An antibody Fv against a Phycisphaerae acylphosphatase

The target is an acylphosphatase from Phycisphaerae, or possibly one domain of it: MSVTRRVVIFAGRVQGVGFRYTACELAKPLRFSGTVRNLADGTVELVAEGYDQDIDQLVRDLRERFAGFILNVVQTTAPPEGLVGPVKVIY

The starting binder is an antibody Fv: VH: QVQLVQSGAEVKKPGASVKLSCKASGYTFTSYSMNWVRQAPGQGLEWIGRIFAYSGYTSYAQKFQGRATLTADESTSTAYMELSSLRSEDTAVYFCARDTVSGFSRWFDYWGQGTLVTVSS VL: DIQMTQSPSSLSASVGDRVTITCRASQSVGKDLNWYQQKPGKAPKLLIYAASTLQSGVPSRFSGSGSGTDFTLTISSLQPEDFATYYCQQDLDSPSTFGQGTKVEIK

Computed backbone of the complex, before any changes:
Amino acid sequence: MSVTRRVVIFAGRVQGVGFRYTACELAKPLRFSGTVRNLADGTVELVAEGYDQDIDQLVRDLRERFAGFILNVVQTTAPPEGLVGPVKVIY
Amino acid sequence: QVQLVQSGAEVKKPGASVKLSCKASGYTFTSYSMNWVRQAPGQGLEWIGRIFAYSGYTSYAQKFQGRATLTADESTSTAYMELSSLRSEDTAVYFCARDTVSGFSRWFDYWGQGTLVTVSS
Amino acid sequence: DIQMTQSPSSLSASVGDRVTITCRASQSVGKDLNWYQQKPGKAPKLLIYAASTLQSGVPSRFSGSGSGTDFTLTISSLQPEDFATYYCQQDLDSPSTFGQGTKVEIK
Repeated sequence: MSVTRRVVIFAGRVQGVGFRYTACELAKPLRFSGTVRNLADGTVELVAEGYDQDIDQLVRDLRERFAGFILNVVQTTAPPEGLVGPVKVIY
Repeated sequence: QVQLVQSGAEVKKPGASVKLSCKASGYTFTSYSMNWVRQAPGQGLEWIGRIFAYSGYTSYAQKFQGRATLTADESTSTAYMELSSLRSEDTAVYFCARDTVSGFSRWFDYWGQGTLVTVSS
Repeated sequence: DIQMTQSPSSLSASVGDRVTITCRASQSVGKDLNWYQQKPGKAPKLLIYAASTLQSGVPSRFSGSGSGTDFTLTISSLQPEDFATYYCQQDLDSPSTFGQGTKVEIK
């Protein structure tokens, strides 16, 4: 089991609905570091570095919590860049 | 201070169900997962499952899948474990334990006092 | 499932002895290995997490080492309150699993 980096883009009615706050709360028991931010095109970007099963859990929980709001999810894997600390909102 | 206070001892017959409670205090209940671990008399520790109250997400050891049900009530900061179709082999002390996650590790830093469940005919 | 095998299953020791308990995982768990102490009739108590980090309030005579599959708990000078059963635990992969325990008894 190894640490991976994943960039996840959520599209739909995902800004202004508590999405970023909820992502931070859902991430608290999970073994990864990351950031979440609103992008200018109306999407939300999640960057996560950790174990795939923990990142998958966060994505699954977000899809469940925001069912009907999320229209599309695009995920990209990359080599880790050494993120530290809990998941936080950035701007 | 973190405290986990568990419900009292239970005596059950084979085939019955039992529902145990674990009331948490001294921390934000929805920020940590709650685990359930049992210990049969004279035996070691066996993990049953965990629940994260904020999401309701549960994970179970395969041995208990279908028999154990973990739930949580945010309003009372109480976690529950229900075990169905009890057998004499289910006689054990059942513990709740909060975990903490940091970096890529998870450990159980606070434990309840345990609840004895006795299953006998 | 990841099996955790402790060695020895029991040992007898005198106050002041150096005690070493080992734990072997059936596959690598990195450093995600914890140690607990349990006295009769009590809940387990966390001693060491992440293989080698001492929990707050635990005496410095306890130490942990190892990574991957082989781990060691050491008590540098055994005290009367250290007679207990010790368990290792992995929580890298589900289900979380414990070793079978090592009972430390007074000689």

The site includes a helical stretch bearing Glu25, Leu26 and Lys28, and the loop from Pro29 to Arg31 that follows it. Nearby are Val3, Phe32, Gly50 and Tyr51 on strands, and a helical surface bearing Gln53, Asp54, Gln57, Asp61 and Arg65. Binder residues and substitutions carry a VH or VL label, and unlabelled residues are the target's. Numbering is sequential along each chain.

At the start, CDR-H2 lies against the helices, CDR-H3 covers the loop and adjoining strands, and VL reaches Met1, Arg31, Tyr51 and Gln53. Every structure and outcome here comes from computation, with no assay behind it. Each trial is made on the current lead and compared with it.

Trial 1. VH R106S probably leaves the binder holding the target much less tightly. In CDR-H3, VH Arg106 hydrogen-bonds to the backbone of Pro29, while sitting close to the like charge of Arg31. With serine, the complex cannot be modelled with confidence. Serine is presumably too short to reach that backbone, and removing the possible repulsion does not seem to compensate. We keep the starting design.

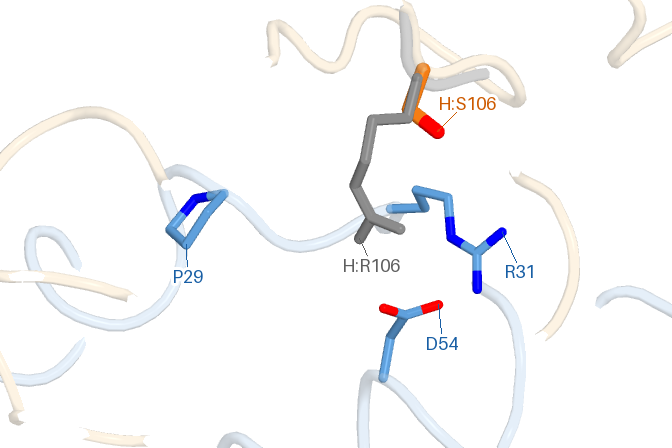
VH R106S, overlaid on the earlier pose near Pro29, Arg31 and Asp54, with the old side chain gray, the new one orange and target residues blue. Only one of the repeated predictions is pictured each time, with dashes for its possible hydrogen bonds; some don't hold up in repeat predictions, and the text doesn't count them.

Trial 2. VH S33L, VH F52Y and VL D32E together are worth a look, because they are predicted to impair binding. In CDR-H1, VH Leu33 rests against Pro29, which serine only grazed. In CDR-H2, VH Tyr52 adds a hydrogen bond to the Glu25 backbone and packs against Lys28 and Pro29, where phenylalanine covered Leu26 and Pro29. In CDR-L1, VL Glu32 loses the aspartate's salt bridge to Arg31. The pose also shifts: VH Ser31 lets go of Lys28, and VH Tyr57 moves from Gln57 to Pro29 and Leu30. The losses may outweigh the gains, but we cannot blame any one substitution. The current lead stays.

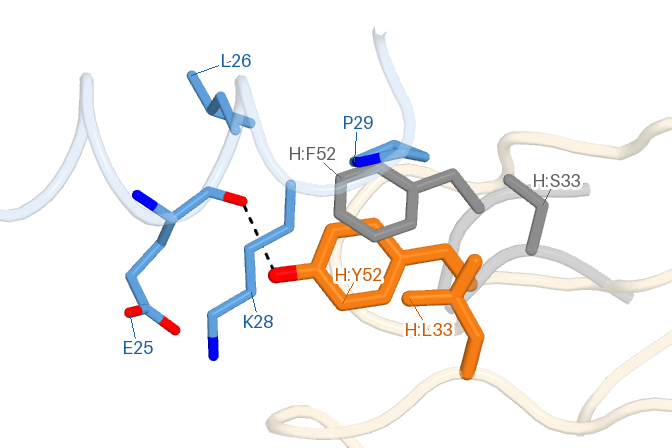
VH F52Y and VH S33L beside Glu25, Leu26, Lys28 and Pro29.

Trial 3. VH F52V, VH Y54S and VL D93K on the target: a probable large impairment. VH Phe52 covers Leu26 and Pro29. VH Tyr54 lies against Glu25, Leu26 and Arg65, with a backbone hydrogen bond to the last. VL Asp93, in CDR-L3, only brushes Met1 and Gln53. The variant has no reliable pose and is dropped. Stripping both rings from CDR-H2 plausibly removes much of its nonpolar contact, though the charge reversal in VL may also contribute.

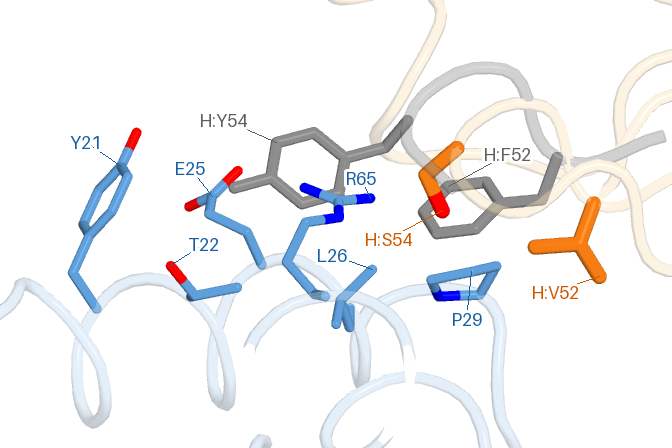
VH Y54S and VH F52V with Tyr21, Thr22, Glu25, Leu26, Pro29 and Arg65.

Trial 4. Probably, VH S55K leaves the Fv binding far less tightly. VH Ser55, in CDR-H2, makes only glancing contact with Leu26, Asp61 and Arg65. We might expect lysine to pair with Asp61, but no dependable complex emerges. A long, positive side chain could be crowded here or repelled by Arg65. Serine stays.

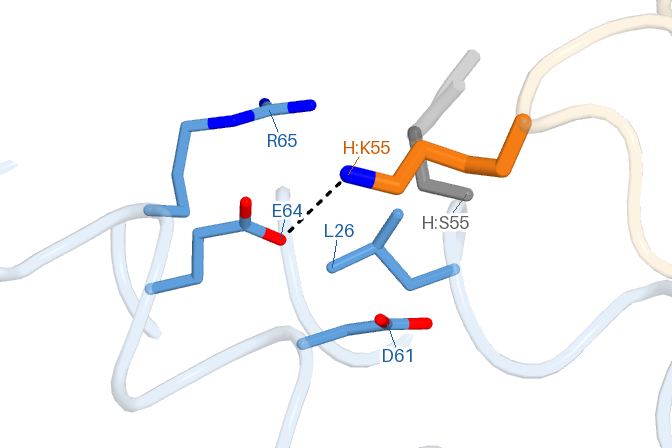
VH S55K near Leu26, Asp61, Glu64 and Arg65.

Trial 5. VH G103E deserves a look, because it is expected to impair binding severely. VH Gly103, in CDR-H3, lightly touches Arg31 and Phe32. Glutamate could in principle pair with that arginine, yet the Fv is no longer placed with confidence. Glycine takes little room and allows backbone angles that other residues resist, and the loop may need either property. We keep it.

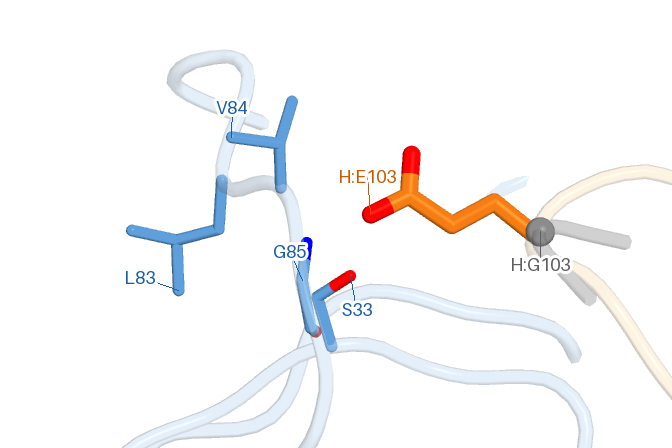
VH G103E, overlaid on the earlier pose, with the target's Ser33, Leu83, Val84 and Gly85.

Trial 6. VH S55R on the target: probably a severe impairment. Arginine replaces the small serine at the edge of Leu26, Asp61 and Arg65, and, as with lysine, the pose becomes uncertain. Both results suggest that this spot rejects long cationic side chains, although they do not separate size from charge. The starting design remains the current lead.

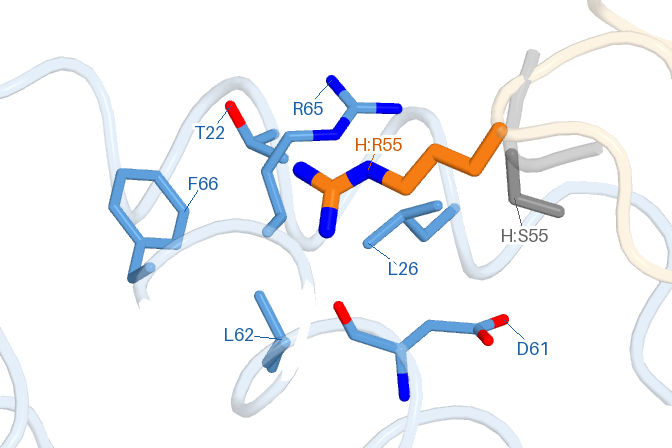
VH S55R among Thr22, Leu26, Asp61, Leu62, Arg65 and Phe66.

Trial 7. VH F52Y, VH Y57T and VH W107Y together probably leave the binder holding the target more tightly. VH Tyr52 keeps the phenylalanine's packing on Leu26 and Pro29, extends it to Glu25, and hydrogen-bonds to the Glu25 backbone. A hydroxyl on the same ring suits a nonpolar patch bordered by an accessible backbone group. VH Thr57 gives up the tyrosine's hydrogen bond and packing with Gln57, and merely skims Gln57 and Asp61. Neither residue at VH 107 has a lasting target contact. The new hydrogen bond is an appealing explanation, but the credit belongs to the set. All three substitutions go forward as the current lead.

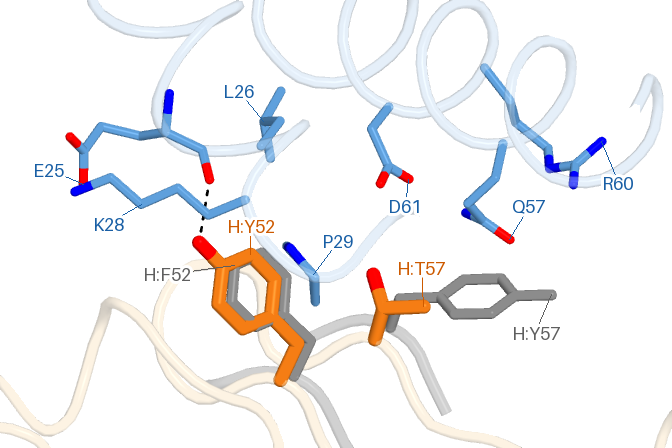
VH F52Y and VH Y57T with Glu25, Leu26, Lys28, Pro29, Gln57, Arg60 and Asp61.

Trial 8. VH G103S merits attention, because it weakens predicted binding. Where glycine grazed Arg31 and Phe32, serine grazes Arg31, Ser33 and Tyr51. Its neighbour VH Phe104 loses its packing against Arg31, Phe32 and Tyr51, although VL Asp32 regains a salt bridge to Arg31. Even a small side chain seems to unsettle this loop, which fits the heavier penalty for glutamate. Glycine stays.

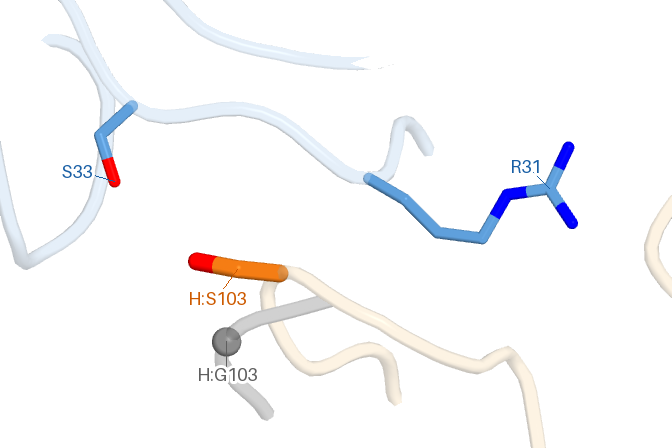
VH G103S beside the target's Arg31 and Ser33.

Trial 9. VH T57I, VH V101A and VL D32Y on the target: a probable major impairment. In the current lead, VH Thr57 is barely engaged, VH Val101 in CDR-H3 sits against Pro29 and Arg31, and VL Asp32 hydrogen-bonds to Tyr51. The variant yields no trustworthy pose. Alanine offers the target loop less surface, and tyrosine swaps a compact acid for a bulky ring, but we cannot separate these effects from the isoleucine's. None is kept.

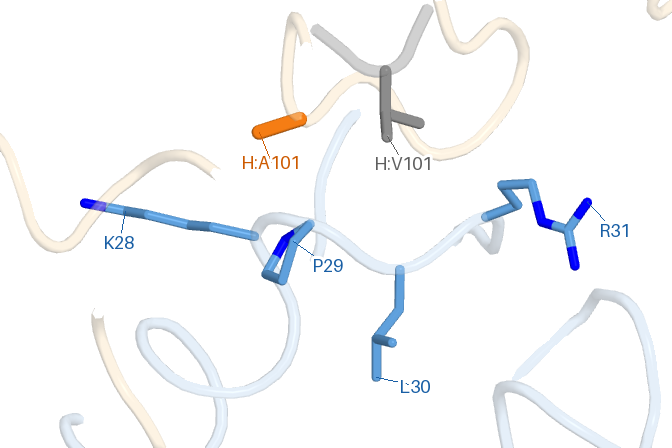
VH V101A, overlaid on the earlier pose, with Lys28, Pro29, Leu30 and Arg31.

Trial 10. Probably, VH Y52D, VH V101Q and VH F104H leave the Fv binding much more weakly. VH Tyr52 covers Glu25, Leu26 and Pro29, VH Val101 meets Pro29 and Arg31, and VH Phe104 spreads over Val3, Arg31, Phe32, Gly50 and Tyr51. All become more polar, and no confident placement remains. Lost hydrophobic packing is a reasonable explanation, perhaps worsened by an aspartate near Glu25, though the individual costs are unknown. The current lead stands.

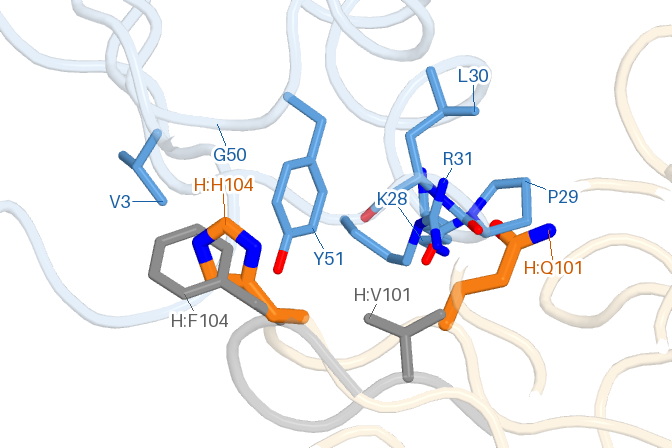
VH F104H and VH V101Q, overlaid on the earlier pose, with Val3, Lys28, Pro29, Leu30, Arg31, Gly50 and Tyr51.

Trial 11. VH F104L is worth a look, because it is predicted to improve binding. Leucine keeps the packing against Gly50 and Tyr51, while giving up the phenylalanine's contacts with Val3, Arg31 and Phe32. So the contacts alone do not explain the gain. A smaller, flexible hydrophobic side chain may simply settle better against this strand. This variant becomes the current lead.

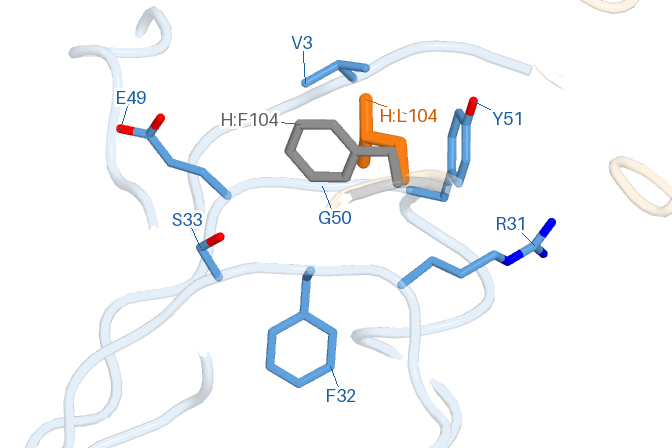
VH F104L with the target's Val3, Arg31, Phe32, Ser33, Glu49, Gly50 and Tyr51.

Trial 12. VH T57Y on the target: probable impairment. Threonine only skims Gln57 and Asp61, whereas the restored tyrosine packs against Gln57 and Arg60. Elsewhere, VH Val101 picks up Leu30 and VL Leu92 gains a backbone hydrogen bond to Gln53, but VH Leu104 comes away from Gly50. The larger ring may nudge the Fv out of its better fit. This reversal supports threonine over tyrosine in the present background, and we keep it.

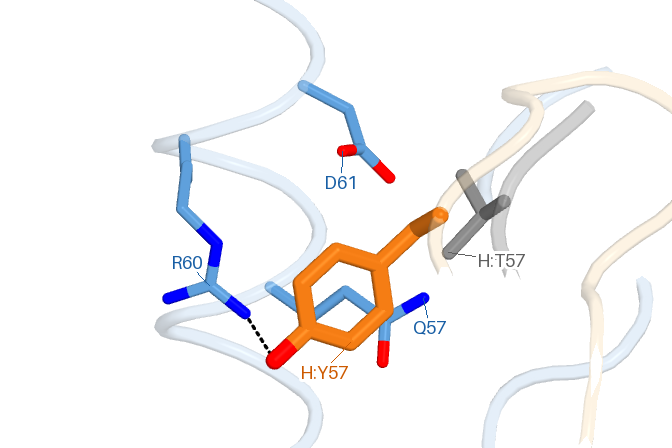
VH T57Y beside the target's Gln57, Arg60 and Asp61.

Trial 13. VH Y52W probably leaves the binder holding on far less tightly. Tryptophan still covers Leu26 and Pro29, but loses both the packing and the backbone hydrogen bond with Glu25. VH Tyr54 also slips off Glu25, and VH Ser31 switches its hydrogen bond from Lys28 to Glu25. The wider ring appears to disturb its neighbours without replacing the hydroxyl. Tyrosine stays.

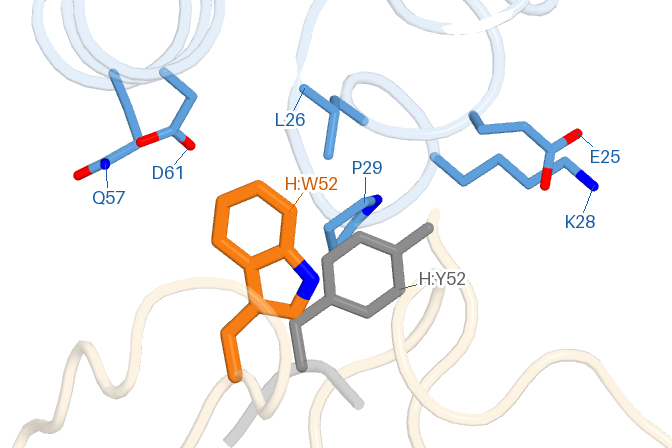
VH Y52W with Glu25, Leu26, Lys28, Pro29, Gln57 and Asp61.

Trial 14. VH Y52G deserves a look, because it sharply impairs computed binding. Glycine removes the ring that lies on Glu25, Leu26 and Pro29, along with its hydrogen bond, and the complex has no dependable pose. Taken with tryptophan, this suggests that the patch needs filling by a side chain of the right size. The current lead is unchanged.

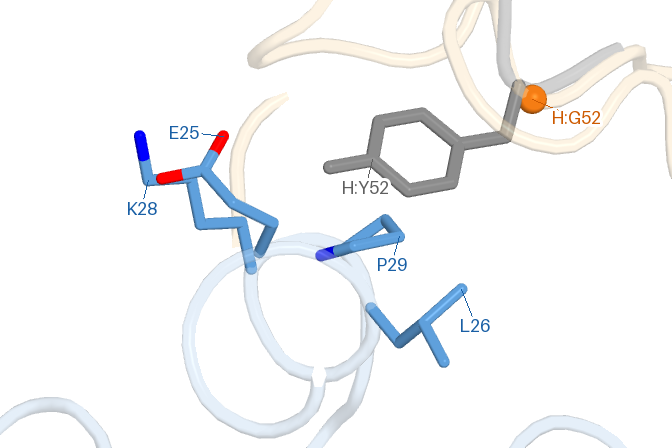
VH Y52G, overlaid on the earlier pose, with Glu25, Leu26, Lys28 and Pro29.

Trial 15. VH L104H on the target: a probable loss of affinity. Histidine keeps Tyr51 but trades Gly50 for Val3. VH Val101 adds contact with Leu30, and VL Leu92 adds a backbone hydrogen bond to Gln53, apparently without making up the difference. A polar ring may pay to shed water here while gaining no hydrogen bond to the target. Leucine stays.

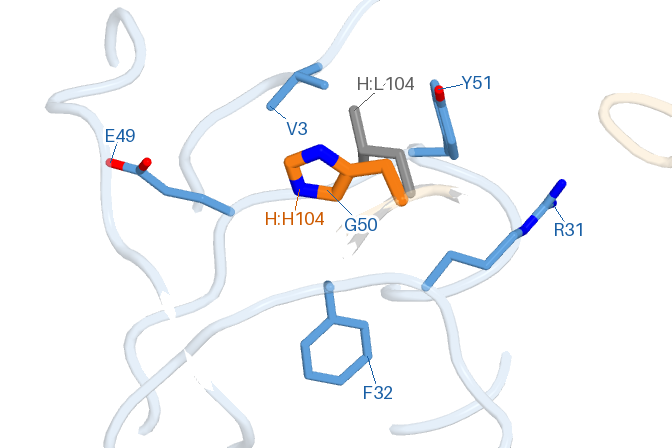
VH L104H with Val3, Arg31, Phe32, Glu49, Gly50 and Tyr51.

The best design overall comes from trial 11. It carries VH F52Y, VH Y57T, VH F104L and VH W107Y, has a confidently modelled interface, and is predicted to bind far better than the start.

Its sequence is: VH: QVQLVQSGAEVKKPGASVKLSCKASGYTFTSYSMNWVRQAPGQGLEWIGRIYAYSGTTSYAQKFQGRATLTADESTSTAYMELSSLRSEDTAVYFCARDTVSGLSRYFDYWGQGTLVTVSS VL: DIQMTQSPSSLSASVGDRVTITCRASQSVGKDLNWYQQKPGKAPKLLIYAASTLQSGVPSRFSGSGSGTDFTLTISSLQPEDFATYYCQQDLDSPSTFGQGTKVEIK

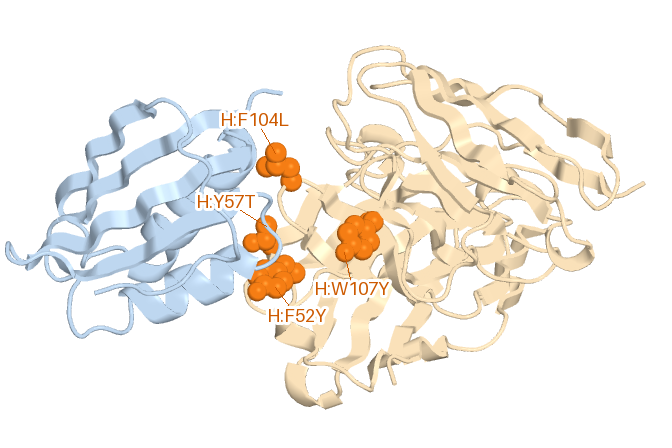
The whole final complex, with the target pale blue, the binder pale orange and the side chains that differ from the start as orange spheres.

What does this target want from a binder? The predictions favor a tyrosine-sized ring at VH 52, covering Leu26 and Pro29 and hydrogen-bonding to the Glu25 backbone. At VH 104 they favor leucine over either phenylalanine or histidine against Gly50 and Tyr51. They also favor the long, positive VH Arg106, which in the final model reaches the Pro29 backbone, packs against Arg31 and forms a salt bridge with Asp54.

Other contacts support these, though none is tested alone. VH Tyr54 lies along Glu25, Leu26 and Arg65, and VH Val101 meets Pro29 and Arg31. VH Ser31 hydrogen-bonds to Lys28, and VL Asp32 to Tyr51. VL Asp91 and VL Leu92 make backbone hydrogen bonds with Arg31, and the leucine also packs against Met1 and Tyr51.

At the margins, the predictions favor small residues: serine at VH 55, threonine at VH 57 and glycine at VH 103. They argue against long cations at VH 55, added side chains at VH 103, tryptophan or glycine at VH 52, and making the main packing residues polar all at once. On this surface, a close fit appears to matter more than touching more of the target.